The target is a bacterial mannose-6-phosphate isomerase, an enzyme that interconverts mannose 6-phosphate and fructose 6-phosphate. The site is a largely hydrophobic face of its β-strands, bordered by charged side chains, and the binder is a 67-residue miniprotein.

Target sequence: MNTPENVRPWGRYDVLEEMPTHQVKRITVSPGGRLSYQRHKRREEFWVIISGQARLTLDDVESDHGPGEVLIVPFEAKHRVACIGDETLVFIEVQRGDYFGEDDIERFSDDYGREGTTTPHGE

Starting binder sequence: ERPKMSLEEFKEIVDKDAIFVVIPDGDKYIGILLAYDEEKGRFVAYLFTLEDEDEVKEYVDAYREAQ

Backbone model:
Amino acid sequence: MNTPENVRPWGRYDVLEEMPTHQVKRITVSPGGRLSYQRHKRREEFWVIISGQARLTLDDVESDHGPGEVLIVPFEAKHRVACIGDETLVFIEVQRGDYFGEDDIERFSDDYGREGTTTPHGE
Amino acid sequence: ERPKMSLEEFKEIVDKDAIFVVIPDGDKYIGILLAYDEEKGRFVAYLFTLEDEDEVKEYVDAYREAQ
């Protein structure tokens, strides 16, 4: 039985829109989960927190955020999000740029053994 | 409760380079508008509530006209 392509150890992603200038995803992170620490050169990201509590690490600086907040991940910034607390974290990720391929992603660390690998949609 | 952005405010901000996304949220909708802010020299995001399908249509129509 194959794991669905959009399911990850930390949760799941749902691709809502794919356009030449942007991509939109809904990211769902289970309590205690966190995404890879990564960066990319050809896109920036806007994260809109819908529910739950998020810990953003941005260029090695941590900050905590809740529903209604918009977080900006600039081009080339190292970033990671973690779900903190007992509530599932849900956020909308809007990627803006000219290239969204997996080979633009550099992973620095990963709780699930995916350092130096690529995955569909970079998640 | 999320801040509202009036249709007039929306029309003043939206342009050909803007990105507008609408996400269902219970019986309402979340509007996300990415637009270039000249003072900051970068794209910024505006987050607001849309009450129903009729209001969504008004904003989508305004967005399409600016494209």
């Amino acid at each position: 039985m194959n794991t669905p392509e959009n399911v990850r150890p930390w949760g799941r992603y749902d691709v809502l829109e794919e356009m030449p200038t942007h991509q939109v995803k809904r990211i769902t992170v289970s309590p205690g989960g966190r995404l890879s620490y990564q960066r990319h050169k050809r896109r920036e990201e806007f994260w809109v927190i819908i529910s739950g509590q998020a810990r953003l690490t941005l260029d090695d600086v941590e900050s905590d955020h809740g529903p209604g907040e918009v977080l900006i991940v600039p081009f080339e910034a190292k970033h990671r999000v973690a779900c903190i607390g007992d509530e599932t974290l849900v956020f909308i990720e809007v990627q803006r740029g000219d290239y969204f391929g997996e080979d633009d992603i550099e992973r620095f660390s990963d709780d699930y053994g995916r350092e130096g690998t690529t995955t569909p949609h970079g998640e | 409760e999320r801040p509202k952005m009036s249709l007039e405010e929306f029309k003043e901000i939206v342009d050909k380079d803007a990105i507008f996304v609408v996400i269902p949220d219970g019986d309402k909708y979340i509007g996300i508008l990415l637009a270039y802010d000249e003072e900051k020299g970068r794209f910024v995001a505006y987050l607001f509530t849309l009450e129903d399908e009729d209001e969504v249509k008004e904003y989508v129509d305004a967005y399409r006209e600016a494209q």

All structures and outcomes here are computed predictions that have not been tested by experiment.

The starting binder meets the site with three strands. On the first, I19 rests against target H22 and R96, V21 against target V24, and I23 against target I92. On the second, I32 contacts target V48 and I92, and L34 contacts target F46 and V94. On the third, F43 lies against target R96, and L47 against target V48, G68 and V70. Each variant is made from the best design so far.

## Variant 1: I32V and R42W

Where I32V and R42W are made, predicted affinity falls steeply. Valine shortens the side chain facing target V48 and I92, while tryptophan puts a bulky ring on the third strand, where R42 only grazed target I72. The variant cannot be placed reliably on the target, and neither replacement can be blamed alone.

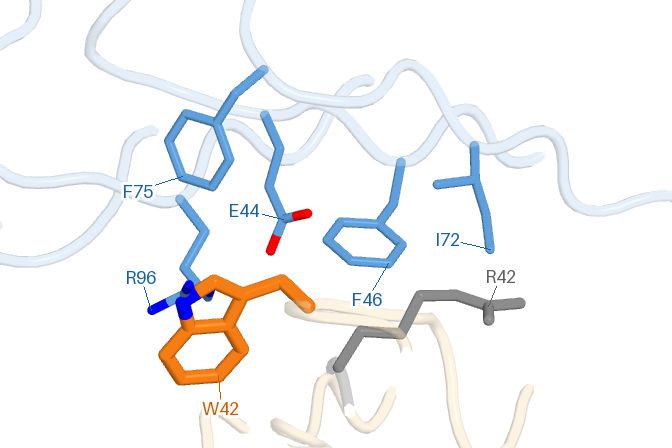
R42W overlaid on the earlier pose, with the old side chain in gray, the new one in orange and target residues, including E44, F46 and I72, in blue. Dashes in these pictures mark polar contacts in a single prediction; the discussion ignores those that don't recur across predictions.

## Variant 2: R42Y and F43Q

With R42Y and F43Q, the binder is expected to associate far less readily than the starting design. No dependable binding pose emerges. Losing the phenyl ring that lay against target R96 is a plausible cost, though the tyrosine may contribute.

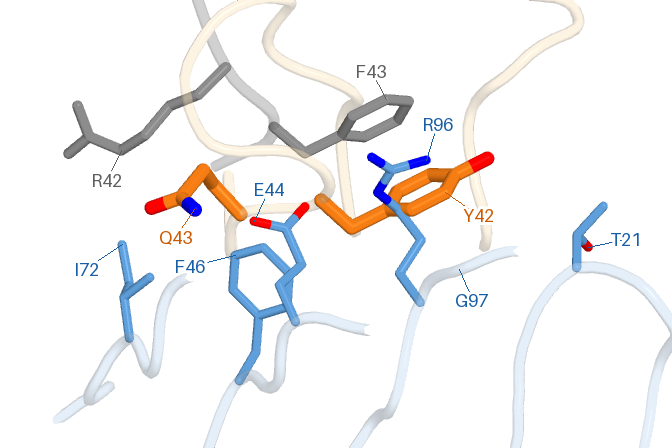
R42Y and F43Q overlaid on the earlier pose, near target E44, I72 and R96.

## Variant 3: I19V and I30V

In the I19V and I30V variant, modelled recognition of the target is poorer than in the starting design. Each replacement removes one carbon: I19 leaned on target H22 and R96, whereas second-strand I30 merely brushed target I50. The new pose is too uncertain to show which loss matters.

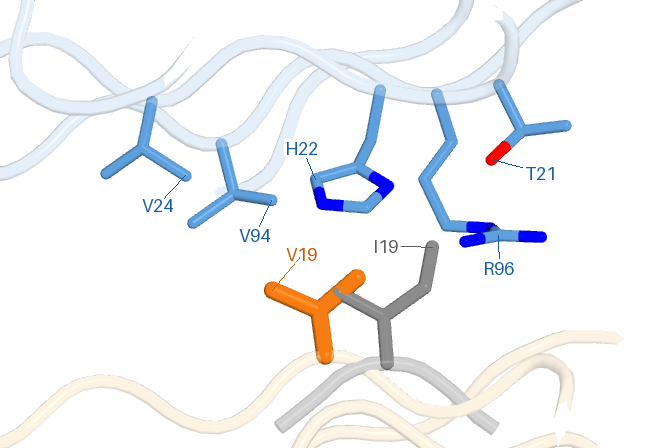
I19V beside target H22, V94 and R96.

## Variant 4: L47A

Once L47A is made, the binder is predicted to grip the target far more tightly than the starting design does. Alanine keeps the contact with target V48 and gives up G68 and V70. Elsewhere, binder I23 gains target L16, I32 gains target V94, and L34 gains target R96. Leucine may have propped the two surfaces apart, so that a smaller side chain lets its neighbours settle. L47A is carried forward.

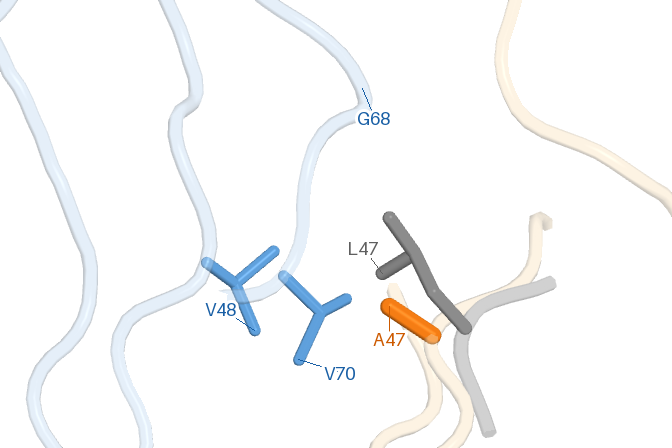
L47A beside target V48, G68 and V70.

## Variant 5: R2F and I32Q

Where R2F and I32Q are made, computed affinity drops far below that of the best design so far. In a binder loop, F2 sits against target V48 and G68, which arginine only skimmed. Q32 keeps target V48 but loses I92 and V94, and the recent contacts of binder I23 and L34 disappear. A polar amide probably suits this hydrophobic patch poorly, though this pair does not separate the two effects.

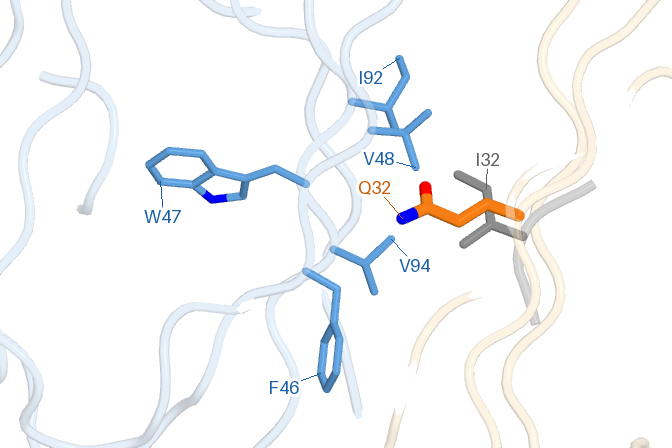
I32Q among target V48, I92 and V94.

## Variant 6: L34V

The L34V variant is predicted to associate about as readily as the best design so far. Valine retains target F46 and V94 but no longer reaches R96. Binder I19 picks up target V94, and F43 picks up target F46. In exchange, binder I23 loses target L16, I32 loses target V94, and R42 loses a salt bridge to target E44 present in the L47A design. The shifts appear to cancel, and L34V is not kept here.

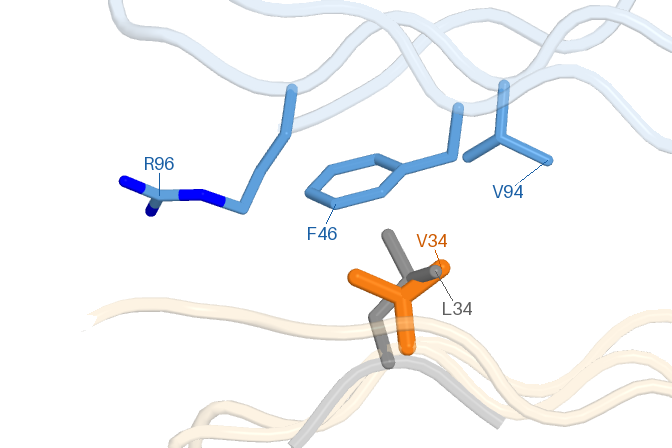
L34V facing target F46, V94 and R96.

## Variant 7: A45L

In the A45L variant, predicted recognition is far poorer than in the best design so far. Third-strand A45 touched target F46, and leucine adds target V48, V70 and V94. However, binder I32 and L34 both lose target V94, and I19 loses target R96. The larger side chain seems to win its contacts by crowding out those of its neighbours.

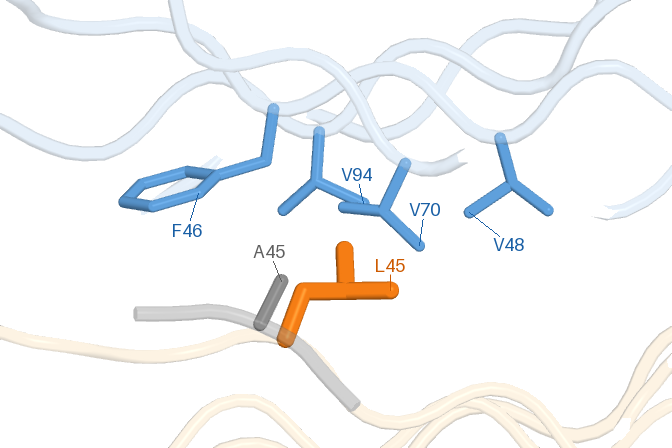
A45L among target F46, V48, V70 and V94.

## Variant 8: R42M

Once R42M is made, the binder is expected to hold the target about as tightly as the best design so far does. Methionine gives up the salt bridge with target E44 but still lies against target I72, suggesting that reach matters more than charge here. R42 stays.

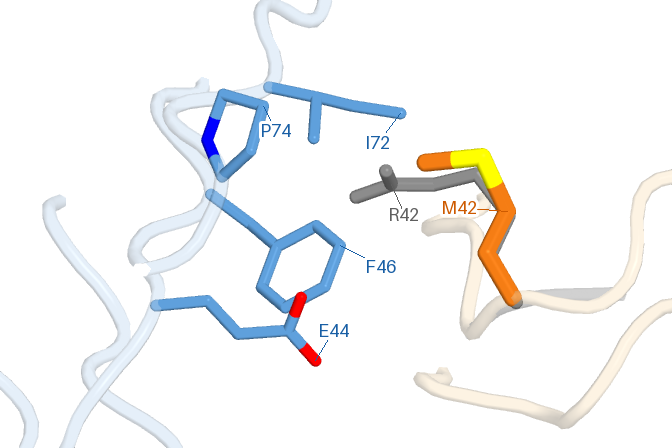
R42M near target E44 and I72.

## Variant 9: V21F

Where V21F is made, modelled affinity drops sharply. The ring keeps target V24 and extends to V94, while binder I32 loses its own contact with target V94. As with A45L, added bulk probably disturbs a close fit.

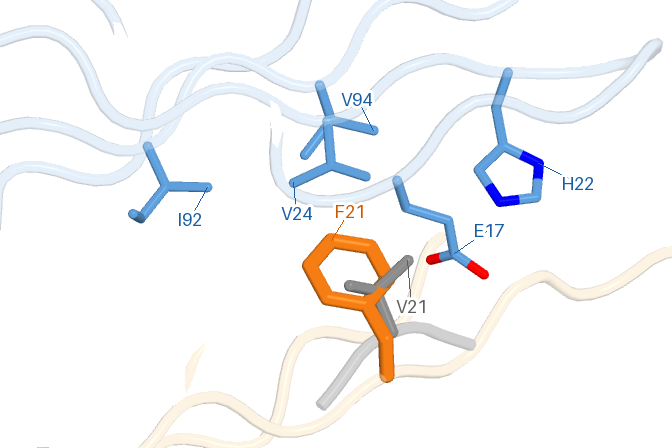
V21F near target V24, I92 and V94.

## Variant 10: I19Q and A45S

Carrying I19Q and A45S, the binder is predicted to associate much less readily than the best design so far. Both replacements put polar groups where hydrocarbon met the target: I19 at target H22 and R96, and A45 at target F46. Burying such groups without hydrogen-bond partners is costly, but with no reliable pose this explanation is tentative.

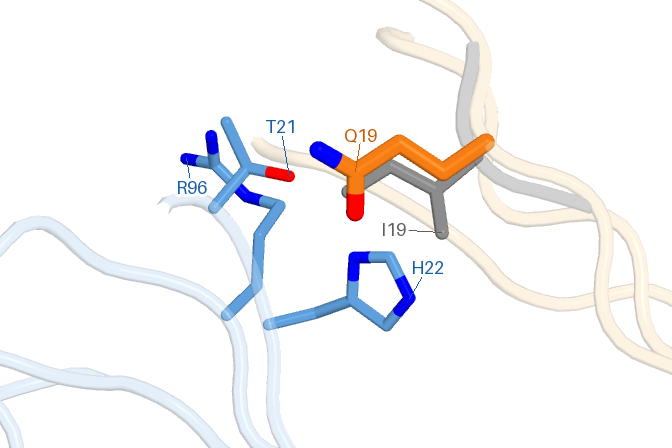
I19Q overlaid on the earlier pose, near target T21, H22 and R96.

## Variant 11: I32M and A45D

In the I32M and A45D variant, computed recognition is much weaker than in the best design so far. Its placement on the target is uncertain. Aspartate would bring a charge against target F46, and flexible methionine may fit target V48, I92 and V94 less well than isoleucine; either could be responsible.

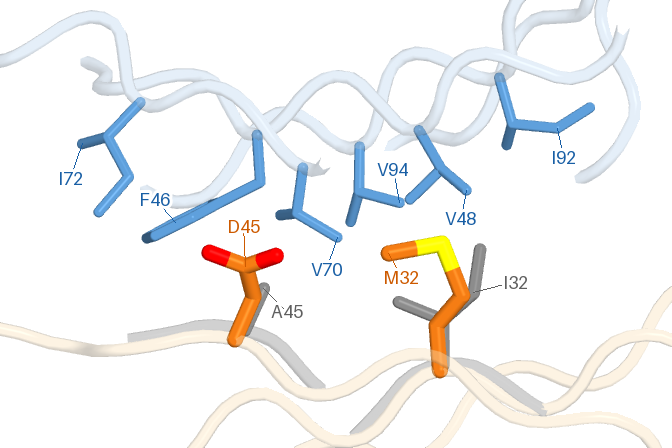
I32M and A45D overlaid on the earlier pose, near target F46, V48, I92 and V94.

## Variant 12: V21Y and I23R

Once V21Y and I23R are made, the predicted grip is far looser than that of the best design so far. Tyrosine keeps target V24 and adds L16 and E17. Arginine loses the contacts I23 had with target L16 and I92 and sits near the likewise positive target R26. Binder R42 also loses its salt bridge. Charge repulsion and bulk at position 21 may both contribute.

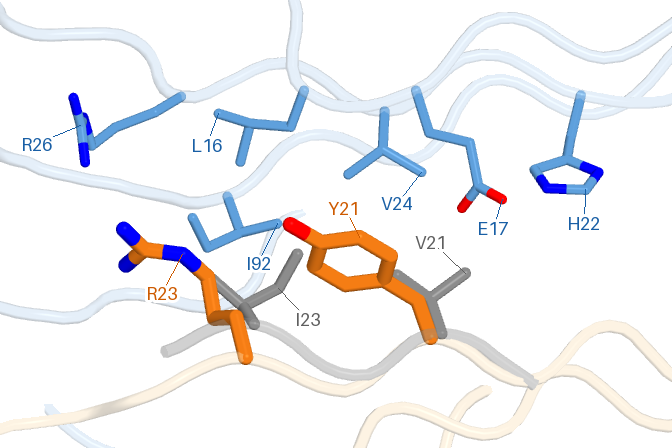
V21Y and I23R near target L16, E17, V24, R26 and I92.

## Variant 13: F43H and V44Y

Where F43H and V44Y are made, expected affinity falls a long way. Histidine stays against target R96 and adds a hydrogen bond to it. Next along the third strand, V44 hardly reached target F46, whereas tyrosine rests on target I72. These seemingly useful contacts do not explain the loss.

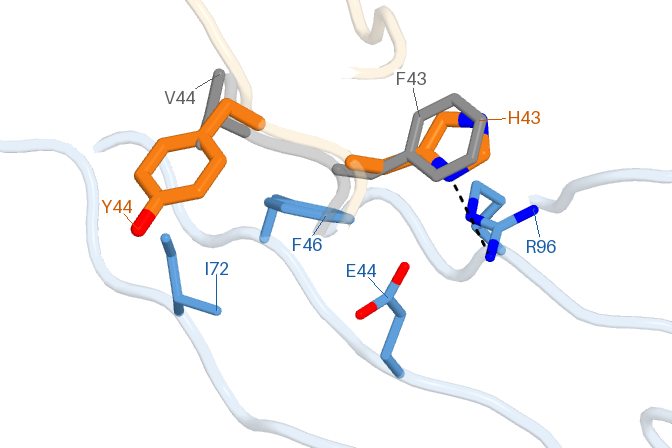
F43H and V44Y near target F46, I72 and R96.

## Variant 14: R42V

The R42V variant is modelled as associating less readily than the best design so far. Valine loses both the salt bridge to target E44 and the contact with target I72. Since methionine was tolerated without the bridge, valine is probably too short.

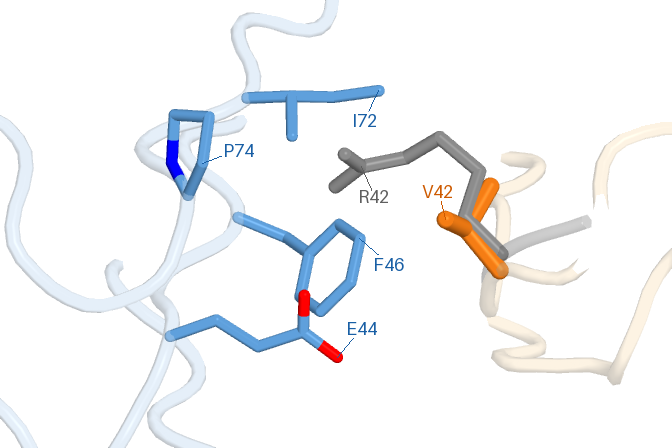
R42V with target E44 and I72.

## Variant 15: F43L and A45L

In the F43L and A45L variant, predicted recognition is far below that of the best design so far. No trustworthy pose is found. A45L was already damaging alone, so this says little about removing the binder's ring from target R96.

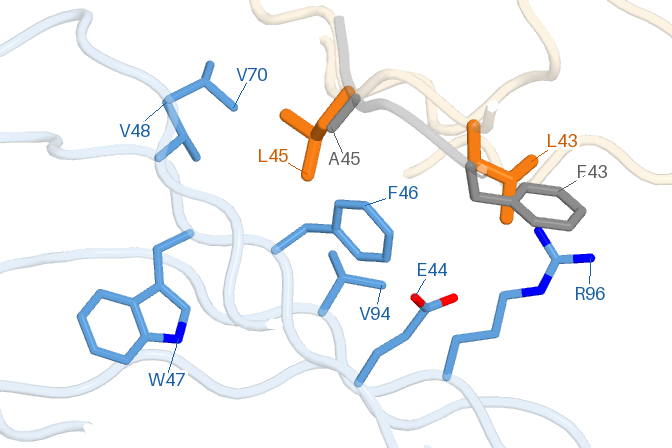
F43L and A45L overlaid on the earlier pose, near target F46, V48 and R96.

## Variant 16: R2F and L34V

Once R2F and L34V are made, the binder is predicted to grip more tightly than the best design so far does. The contact shifts seen with L34V alone recur, and F2 settles against target V48 and G68. Because L34V alone was neutral, the gain probably comes from phenylalanine covering surface that arginine scarcely touched. This also points to I32Q as the liability in variant 5. R2F and L34V are carried forward.

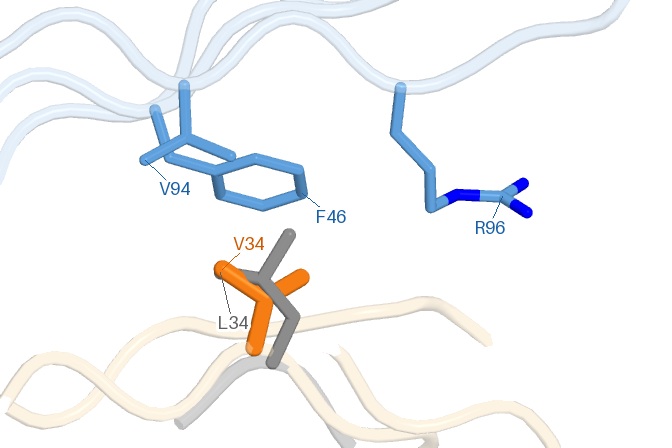
L34V beside target F46, V94 and R96.

## Variant 17: E1G and D25N

Where E1G and D25N are made, predicted affinity climbs. At the binder's N-terminus, E1 brushed target I50, P67 and G68, while glycine makes no lasting contact. First-strand N25 lightly touches target I50, where aspartate had no steady partner, and binder F2 now lies against target I50 too. A more flexible terminus or reduced negative charge may help, but the effects cannot be separated. Both replacements are kept.

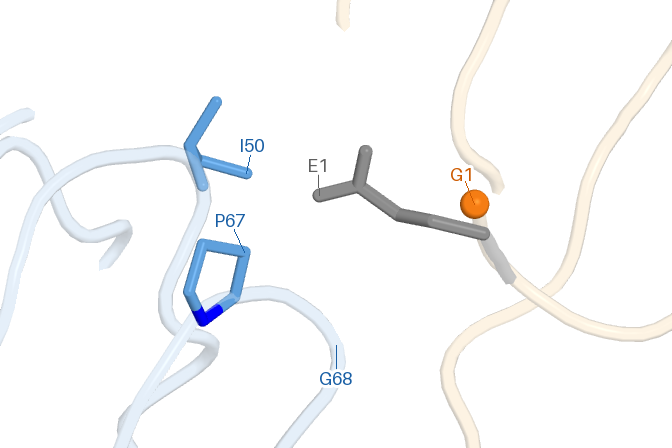
E1G near target I50, P67 and G68.

## The resulting design

The best design overall combines E1G, R2F, D25N, L34V and L47A, and is predicted to bind far better than the start.

Final binder sequence: GFPKMSLEEFKEIVDKDAIFVVIPNGDKYIGILVAYDEEKGRFVAYAFTLEDEDEVKEYVDAYREAQ

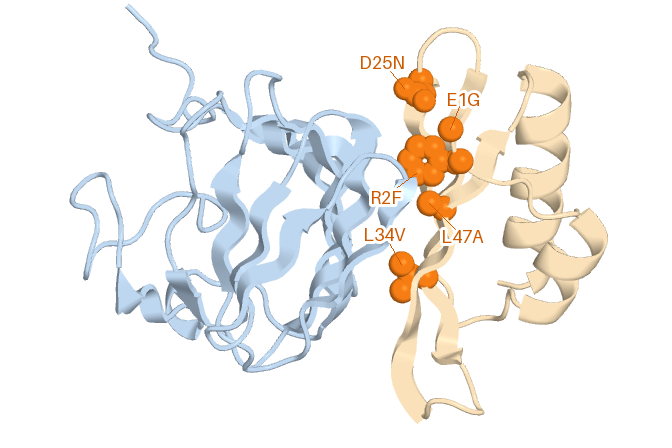
The whole final complex, with the target in pale blue, the binder in pale orange and side chains that differ from the start as orange spheres.

The predictions favor a closely fitted hydrophobic face over target V24, F46, V48, I92 and V94. Branched aliphatic side chains carry it at binder I19, V21, I23 and I32, with either valine or leucine at 34, while positions 45 and 47 do better with alanine than with leucine. Phenylalanines flank this core: binder F2 on target V48, I50 and G68, and binder F43 on target F46 and R96. At binder position 42, arginine or methionine is preferred to valine, and the salt bridge appears dispensable.

The predictions argue against extra bulk at binder positions 21, 45 and 47, even when it adds contacts. Less certainly, since these replacements came in pairs, they also disfavor polar or charged side chains at binder positions 19, 32, 43 and 45, and a positive charge at 23, next to target R26.